Designing an antibody against ATG27

A surface that mixes opposite charges, polar groups and scattered hydrophobic side chains poses a chemical problem: a binder must cover the greasy parts while replacing the hydrogen bonds that the polar parts make with water. The site considered here belongs to autophagy-related protein 27 (ATG27) from Vanderwaltozyma polyspora, and the binder is an antibody Fv.

Target sequence: LKCANNRVLRKYHIDKHSAKKSVARDTPPSKTTEKWYVNPCEEHPADDIYDGCDKSDDICGIVMVDLPVFNKDPFVIKRIEATDMASFTATEESNALVLRYTGISWGQNMVAANIRYFCDKNSNEDEITSSIWANNDISIIIKGPSGCKK

Starting design: VH: QVQLVQSGAEVKKPGSSVKVSCKASGYTFTDYWMNWVRQAPGQGLEWIGIIYPGDSDTRYNAKFQGRVTITVDKSTTTAYMELSSLRSEDTAVYFCARHESSGWYEAFDIWGQGTTVTVSS VL: DIQMTQSPSSLSASVGDRVTITCKASQSIRNYVAWYQQKPGKAPKFLIYYASSLQSGVPDRFSGSGSGTDFTLTISSLQPEDFATYFCQQYYSYPYTFGQGTKLEIK

Computed backbone of the complex, before any changes:
Amino acid sequence: LKCANNRVLRKYHIDKHSAKKSVARDTPPSKTTEKWYVNPCEEHPADDIYDGCDKSDDICGIVMVDLPVFNKDPFVIKRIEATDMASFTATEESNALVLRYTGISWGQNMVAANIRYFCDKNSNEDEITSSIWANNDISIIIKGPSGCKK
Amino acid sequence: QVQLVQSGAEVKKPGSSVKVSCKASGYTFTDYWMNWVRQAPGQGLEWIGIIYPGDSDTRYNAKFQGRVTITVDKSTTTAYMELSSLRSEDTAVYFCARHESSGWYEAFDIWGQGTTVTVSS
Amino acid sequence: DIQMTQSPSSLSASVGDRVTITCKASQSIRNYVAWYQQKPGKAPKFLIYYASSLQSGVPDRFSGSGSGTDFTLTISSLQPEDFATYFCQQYYSYPYTFGQGTKLEIK
């Protein structure tokens, strides 16, 4: 009930949606794939989430390396998970719903995640439009119905 | 000083209704969820329902659906629970209890003192 | 509805004893468990939330543990004021449900 009873989140359609995205980048001699799953309300898990993610994750990030020149299977080099153990706040900025998670373990490091939801009334689904690392933080932008007030 | 103060004990006949009040003080009434819980003599606790005073969003335990109405009056910072068609098994102590709305942890941190409702012929 | 089953129903112990009370949920509720202490004629007193987080002002002899379906309340060195009934509660989903209670009595 965490989203239904949170005084900020309950004003938004965020409890009905999850989002996932796979982004590939050339990083010669390899190819890097980032897979992101965002489901802060845990009430609408995606049916086919990525290997290494759990349906109960609020945020899951998997970074894989593919070495096709060497004909090797892709392997995971980074895994980021935010669950109910991470510190969490929800705030409103001028035109975005903002979720901030802190205390996320990544190896021996602690990282933070910032999820910004922008309303897109023309979409039935949330779309991750940006995933950017800066200063050990991951910033994710989502456009879709979750950023729209009820 | 945060507190919830409930109305006094009630003795009711079967088939009648009871309305219990819960006056909140010492905090922002519209920022916390208000719950109602009962405890029959010698028994455990049973959740009745919840209301968010900020917008009156209300949920009930299905066991009480159709017999219970939970309301608030923001001007007096008071929550109400009305139970109708009373039966002898509704004899219990009725509690109001709050939990916060700004985090994920919905434990009942402040309880009212309880209101004894006795249903007898 | 998620059933919460406490064990034992009652327990006799002496001052200074270490006491454990368990609570089992009928399905996974992650860490969305609270523990309460209740003395006769009084409202429950909040002790622990999120399975293991101690409420401010609660003595540190109280601790909680567990996740998923199995949860434990521990009192490390029982004091005279700890004789009461203890309840677990899940707040994972509506309706919120409580364990049937564990009555802790002086031996």

Every structure and binding outcome here comes from computation rather than experiment. HC and LC mark the antibody's heavy and light chains, and numbering runs sequentially along each chain shown. The starting design, which has no reliable modelled position on the target, serves as the first reference.

1. Q: Should a variant with HC Ser101 to Phe, LC Asn31 to Ser and LC Tyr50 to Lys bind worse than the starting design? A: No, it is predicted to fare just as poorly. The substitutions add an aromatic ring to CDR-H3, shorten a polar side chain in CDR-L1 and put a positive charge in CDR-L2. Neither design docks convincingly, so there are no contacts to compare, and the starting design stays.

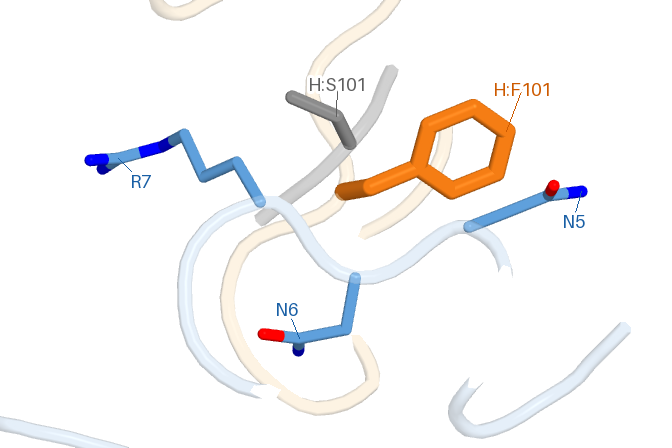
HC Ser101 to Phe, with the old side chain in gray, the new one in orange and target Asn5, Asn6 and Arg7 in blue. Only one of the repeated predictions is pictured each time, with dashes for its possible hydrogen bonds; the discussion ignores those that don't recur across predictions.

2. Q: If HC Tyr52 to Trp, HC Ser101 to Phe and LC Tyr50 to Lys are made, does binding suffer? A: No, predicted binding holds at the same poor level. Larger side chains in CDR-H2 and CDR-H3 offer more surface to bury, but even with the lysine they yield no dependable complex. Nothing is carried forward.

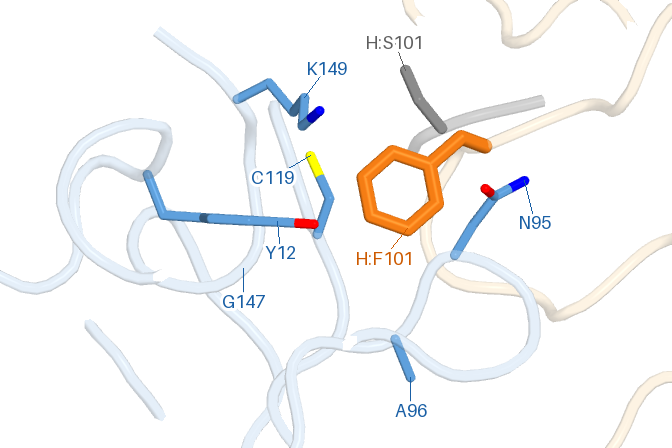
HC Ser101 to Phe, with the old binder laid onto the new pose, near target Tyr12, Asn95, Ala96, Cys119, Gly147 and Lys149.

3. Q: Does HC Ser101 to Phe with LC Tyr92 to Lys make a stronger binder, a weaker one or no change? A: No change is predicted. Pairing the phenylalanine with a positive charge in CDR-L3 leaves the antibody's placement uncertain, and the starting design remains the best design so far.

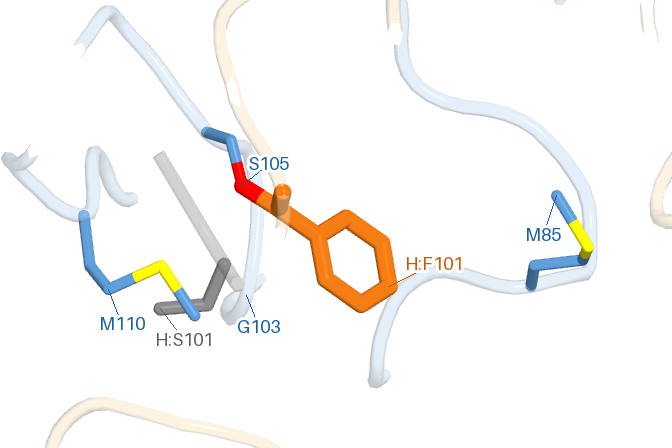
HC Ser101 to Phe, with the old binder laid onto the new pose, near target Met85, Gly103, Ser105 and Met110.

4. Q: What happens to binding with HC His99 to Leu, HC Ser101 to Phe and HC Ser102 to Glu? A: It is predicted to rise sharply. With these CDR-H3 substitutions, a defined complex emerges. HC Leu99 rests against target Asn5, and HC Phe101 lies against target Lys2, Asn5 and Asn6, while HC Glu102 finds no lasting partner on the target. The nonpolar side chains may give the target's N-terminal segment a surface to settle on. Phenylalanine was present in the earlier steps without benefit, so the credit belongs to the combination. All three are kept.

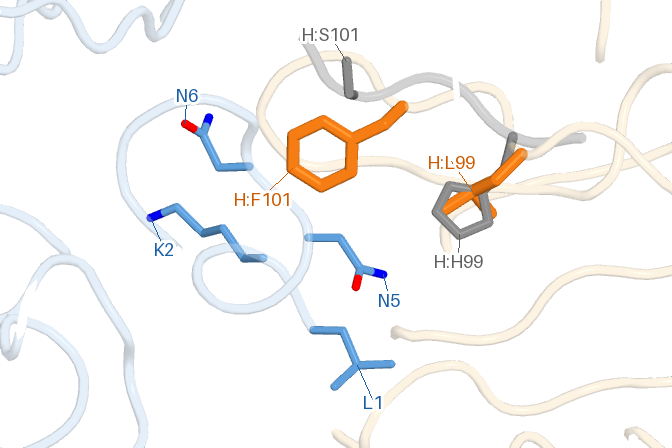
HC Ser101 to Phe and HC His99 to Leu, with the old binder laid onto the new pose, near target Leu1, Lys2, Asn5 and Asn6.

5. Q: Should HC Asp31 to Glu, LC Asn31 to Tyr and LC Tyr50 to Ala give weaker binding than the best design so far? A: Yes, the prediction is worse, and the docking becomes unreliable. Beforehand, HC Asp31 in CDR-H1 hydrogen bonds through its backbone to target Arg7, and LC Tyr50 both touches and hydrogen bonds to target Asp84. LC Asn31 has no steady contact. Alanine cannot replace the tyrosine's ring or hydroxyl, which may explain the loss, although either enlarged side chain could also interfere. The set is dropped.

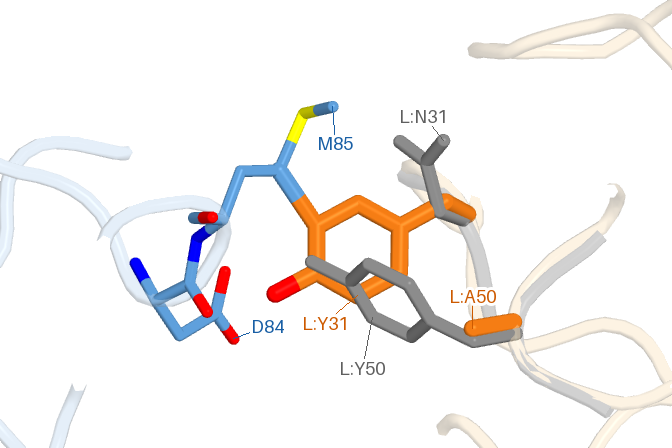
LC Asn31 to Tyr and LC Tyr50 to Ala, with the old binder laid onto the new pose, near target Asp84 and Met85.

6. Q: Would binding suffer with HC Tyr52 to Trp, LC Asn31 to Ser and LC Tyr50 to Lys? A: No, modelled binding improves. HC Trp52 leans on target Arg10, where tyrosine touched both Arg7 and Arg10. LC Lys50 stays against target Asp84 and hydrogen bonds to its backbone, while LC Ser31 just grazes that residue. Elsewhere, HC Glu106 gains packing against target Asn5 and LC Tyr92 gains a backbone bond to target Leu1, but HC Arg59 loses its bond to target Ala4 and HC Leu99 leaves target Asn5. An indole beside arginine and an amine near aspartate are both plausible gains. These substitutions brought no benefit in steps 1 and 2, so they may depend on the remodelled CDR-H3. All three go forward.

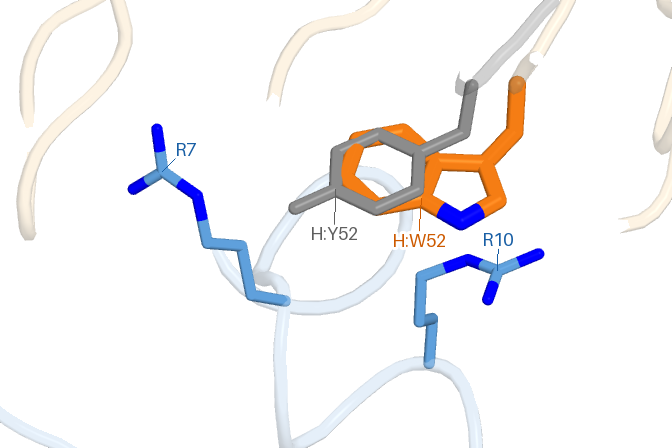
HC Tyr52 to Trp beside target Arg7 and Arg10.

7. Q: Where does HC Phe101 to Ile with HC Tyr105 to Thr belong: stronger, weaker or unchanged? A: Much weaker, by prediction. HC Phe101 had covered target Asn5 and Asn6, and the variant no longer settles into a credible complex. HC Tyr105 had no persistent target contact, but removing both rings may alter the shape of CDR-H3. Neither substitution can be blamed alone, and the pair is rejected.

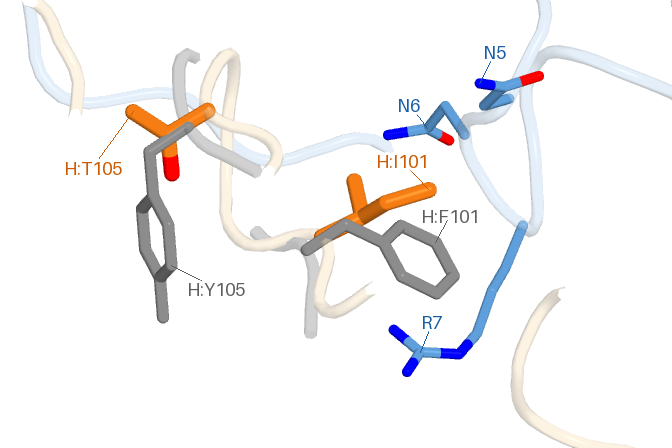
HC Phe101 to Ile and HC Tyr105 to Thr, with target Asn5, Asn6 and Arg7.

8. Q: How does binding respond to HC Glu106 to Met and LC Ser93 to Met? A: It is expected to fall steeply, and the placement becomes uncertain. HC Glu106 in CDR-H3 had pressed against target Asn5 and hydrogen bonded to it, a bond that methionine is poorly equipped to replace. LC Ser93 in CDR-L3 had only brushed target Leu1, where a longer side chain might cause crowding. Either effect could matter, and both substitutions are discarded.

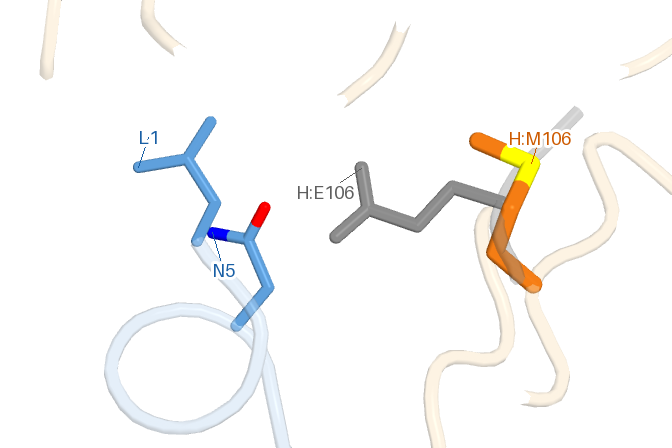
HC Glu106 to Met beside target Leu1 and Asn5.

9. Q: Should the variant with LC Ala34 to Asn and LC Gln55 to Glu bind worse? A: No, it is predicted to bind about the same. These positions, in CDR-L1 and CDR-L2, make no regular target contact before or after. Elsewhere, target Asp84 gains a hydrogen bond from LC Tyr32 and a salt bridge from LC Lys50, and HC Arg59 regains its bond to target Ala4. HC Phe101 and HC Glu106 lose packing around target Asn5, so the shifts may cancel. The step 6 design stays.

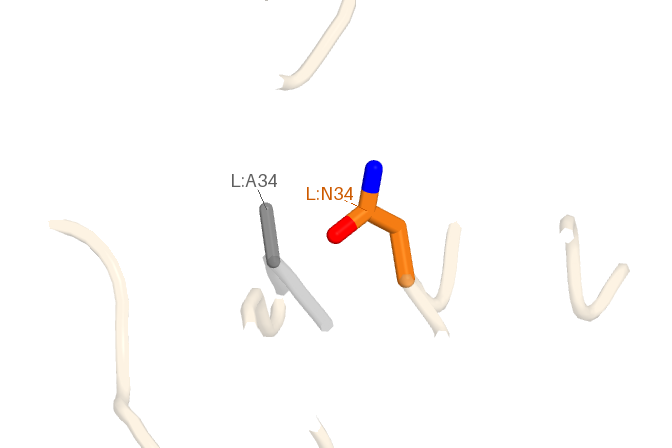
LC Ala34 to Asn, with no target residue close enough to draw.

10. Q: If HC Phe101 to Ile and LC Ala34 to Asn are made, does binding suffer? A: No, computed binding holds steady. The smaller isoleucine keeps contact with target Asn5 but gives up Asn6, and LC Asn34 still has no target partner. HC Leu99 now reaches target Asn5 and HC Glu106 reaches target Leu1. On the other hand, HC Asp31 loses its bond to target Arg7, and HC Arg59 approaches the like charge of target Lys150. Isoleucine appears tolerable in this setting, but the pair is not adopted.

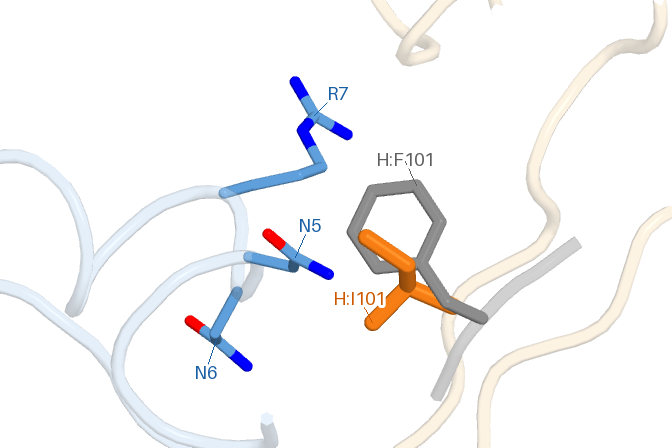
HC Phe101 to Ile beside target Asn5, Asn6 and Arg7.

11. Q: Is the binder stronger, weaker or unchanged with HC Phe101 to Ile, HC Tyr105 to Thr, LC Ala34 to Asn and LC Ser53 to Thr? A: It is predicted to be stronger. Among the new residues, only HC Ile101 steadily touches the target, keeping Asn5 and losing Asn6. LC Tyr32 gains packing and a hydrogen bond with target Asp84. HC Glu106 meets target Leu1, which loses its backbone bonds to LC Tyr91 and LC Tyr92. The HC pair is the same one that fared badly in step 7, so the LC substitutions, singly or together, make the difference. Direct contacts do not explain this, though a change in how the loops fit together might. All four are kept.

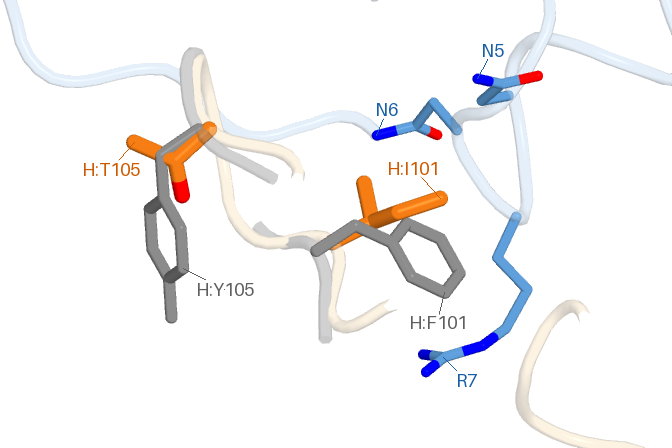
HC Phe101 to Ile and HC Tyr105 to Thr, with target Asn5, Asn6 and Arg7.

12. Q: What happens to binding with HC Ile110 to Tyr? A: It is expected to stay put. Neither side chain engages the target from this end of CDR-H3. HC Arg59 gains hydrogen bonds to target Ala4 and Asn5 but nears the positive charge of target Arg10, and LC Tyr32 loses packing against target Asp84. These changes may offset each other, and isoleucine is retained.

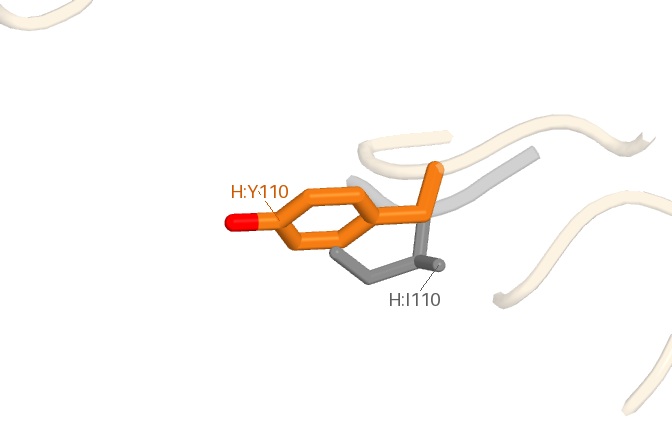
HC Ile110 to Tyr, with no target residue close enough to draw.

13. Q: Should HC Ile50 to Gln with HC Ile101 to Val bind worse than the best design so far? A: No, the prediction is about the same. HC Gln50 in CDR-H2 skims target Asn5, where isoleucine had no steady contact. Valine shifts the contact at HC position 101 from target Asn5 to Arg7, while HC Leu99 picks up Asn5, perhaps compensating. HC Asp31 and HC Arg59 also gain contacts, but HC Trp104 loses those with target Asp58, Thr83 and Ala86. Neither substitution is kept.

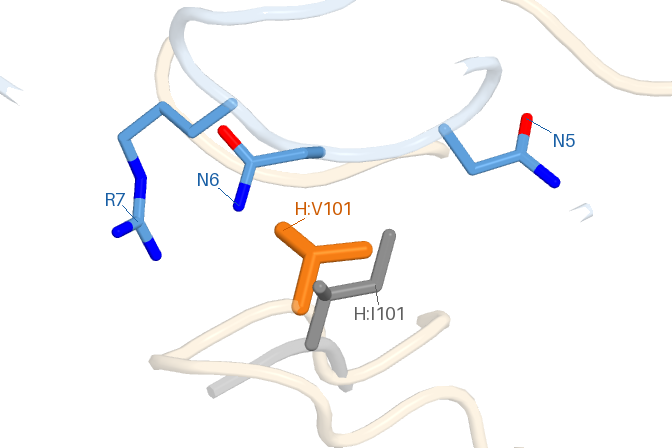
HC Ile101 to Val beside target Asn5, Asn6 and Arg7.

14. Q: Would binding suffer with HC Ile101 to Phe? A: Yes, predicted binding suffers greatly. Isoleucine had rested against target Asn5, and with phenylalanine no trustworthy complex remains. This step isolates the substitution, yet the same ring was accommodated in steps 4 and 6. The accompanying changes from step 11 may have left a loop arrangement that no longer suits it. Isoleucine stays.

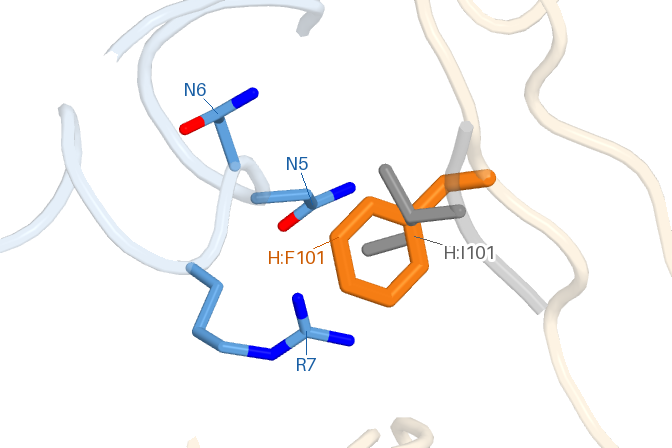
HC Ile101 to Phe beside target Asn5, Asn6 and Arg7.

The best design overall comes from step 11: VH: QVQLVQSGAEVKKPGSSVKVSCKASGYTFTDYWMNWVRQAPGQGLEWIGIIWPGDSDTRYNAKFQGRVTITVDKSTTTAYMELSSLRSEDTAVYFCARLEIEGWTEAFDIWGQGTTVTVSS VL: DIQMTQSPSSLSASVGDRVTITCKASQSIRSYVNWYQQKPGKAPKFLIYKASTLQSGVPDRFSGSGSGTDFTLTISSLQPEDFATYFCQQYYSYPYTFGQGTKLEIK

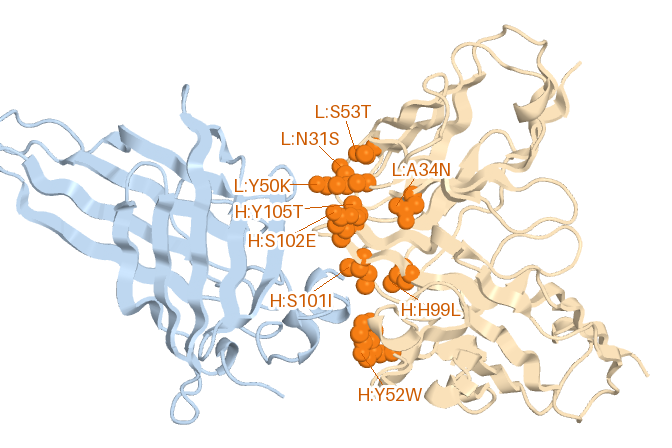
The whole final complex, with the target in pale blue, the binder in pale orange and side chains that differ from the start as orange spheres.

This design carries Trp52, Leu99, Ile101, Glu102 and Thr105 in the HC, and Ser31, Asn34, Lys50 and Thr53 in the LC. It is predicted to bind far better than the start, although confidence in its interface is only moderate.

Around target Leu1 and Asn5, the predictions favor close packing combined with hydrogen bonding. HC Glu106, LC Tyr94 and LC Tyr96 each touch target Leu1 and bond to target Asn5, whose backbone bonds to HC Trp33. Target Arg10 is met by aromatic rings at HC Trp33 and Trp52 and by salt bridges from HC Asp55 and Asp57. The acidic patch takes positive charges and hydrogen bond donors: LC Arg30 pairs with target Glu42 and Asp84, and LC Tyr32 and Lys50 also engage Asp84. The large ring of HC Trp104 lies against target Lys2, Asp58, Thr83, Asp84, Phe88 and Tyr101 and bonds to the backbone of Ala86. Many of these binder positions were never varied, so their roles rest on the modelled contacts alone.

The predictions argue against combinations that strip hydrogen bonding groups from HC position 106 or LC position 50. At HC position 101 they favor a hydrophobic side chain matched to the surrounding loops, which in this design means choosing a compact, branched residue such as isoleucine and avoiding phenylalanine.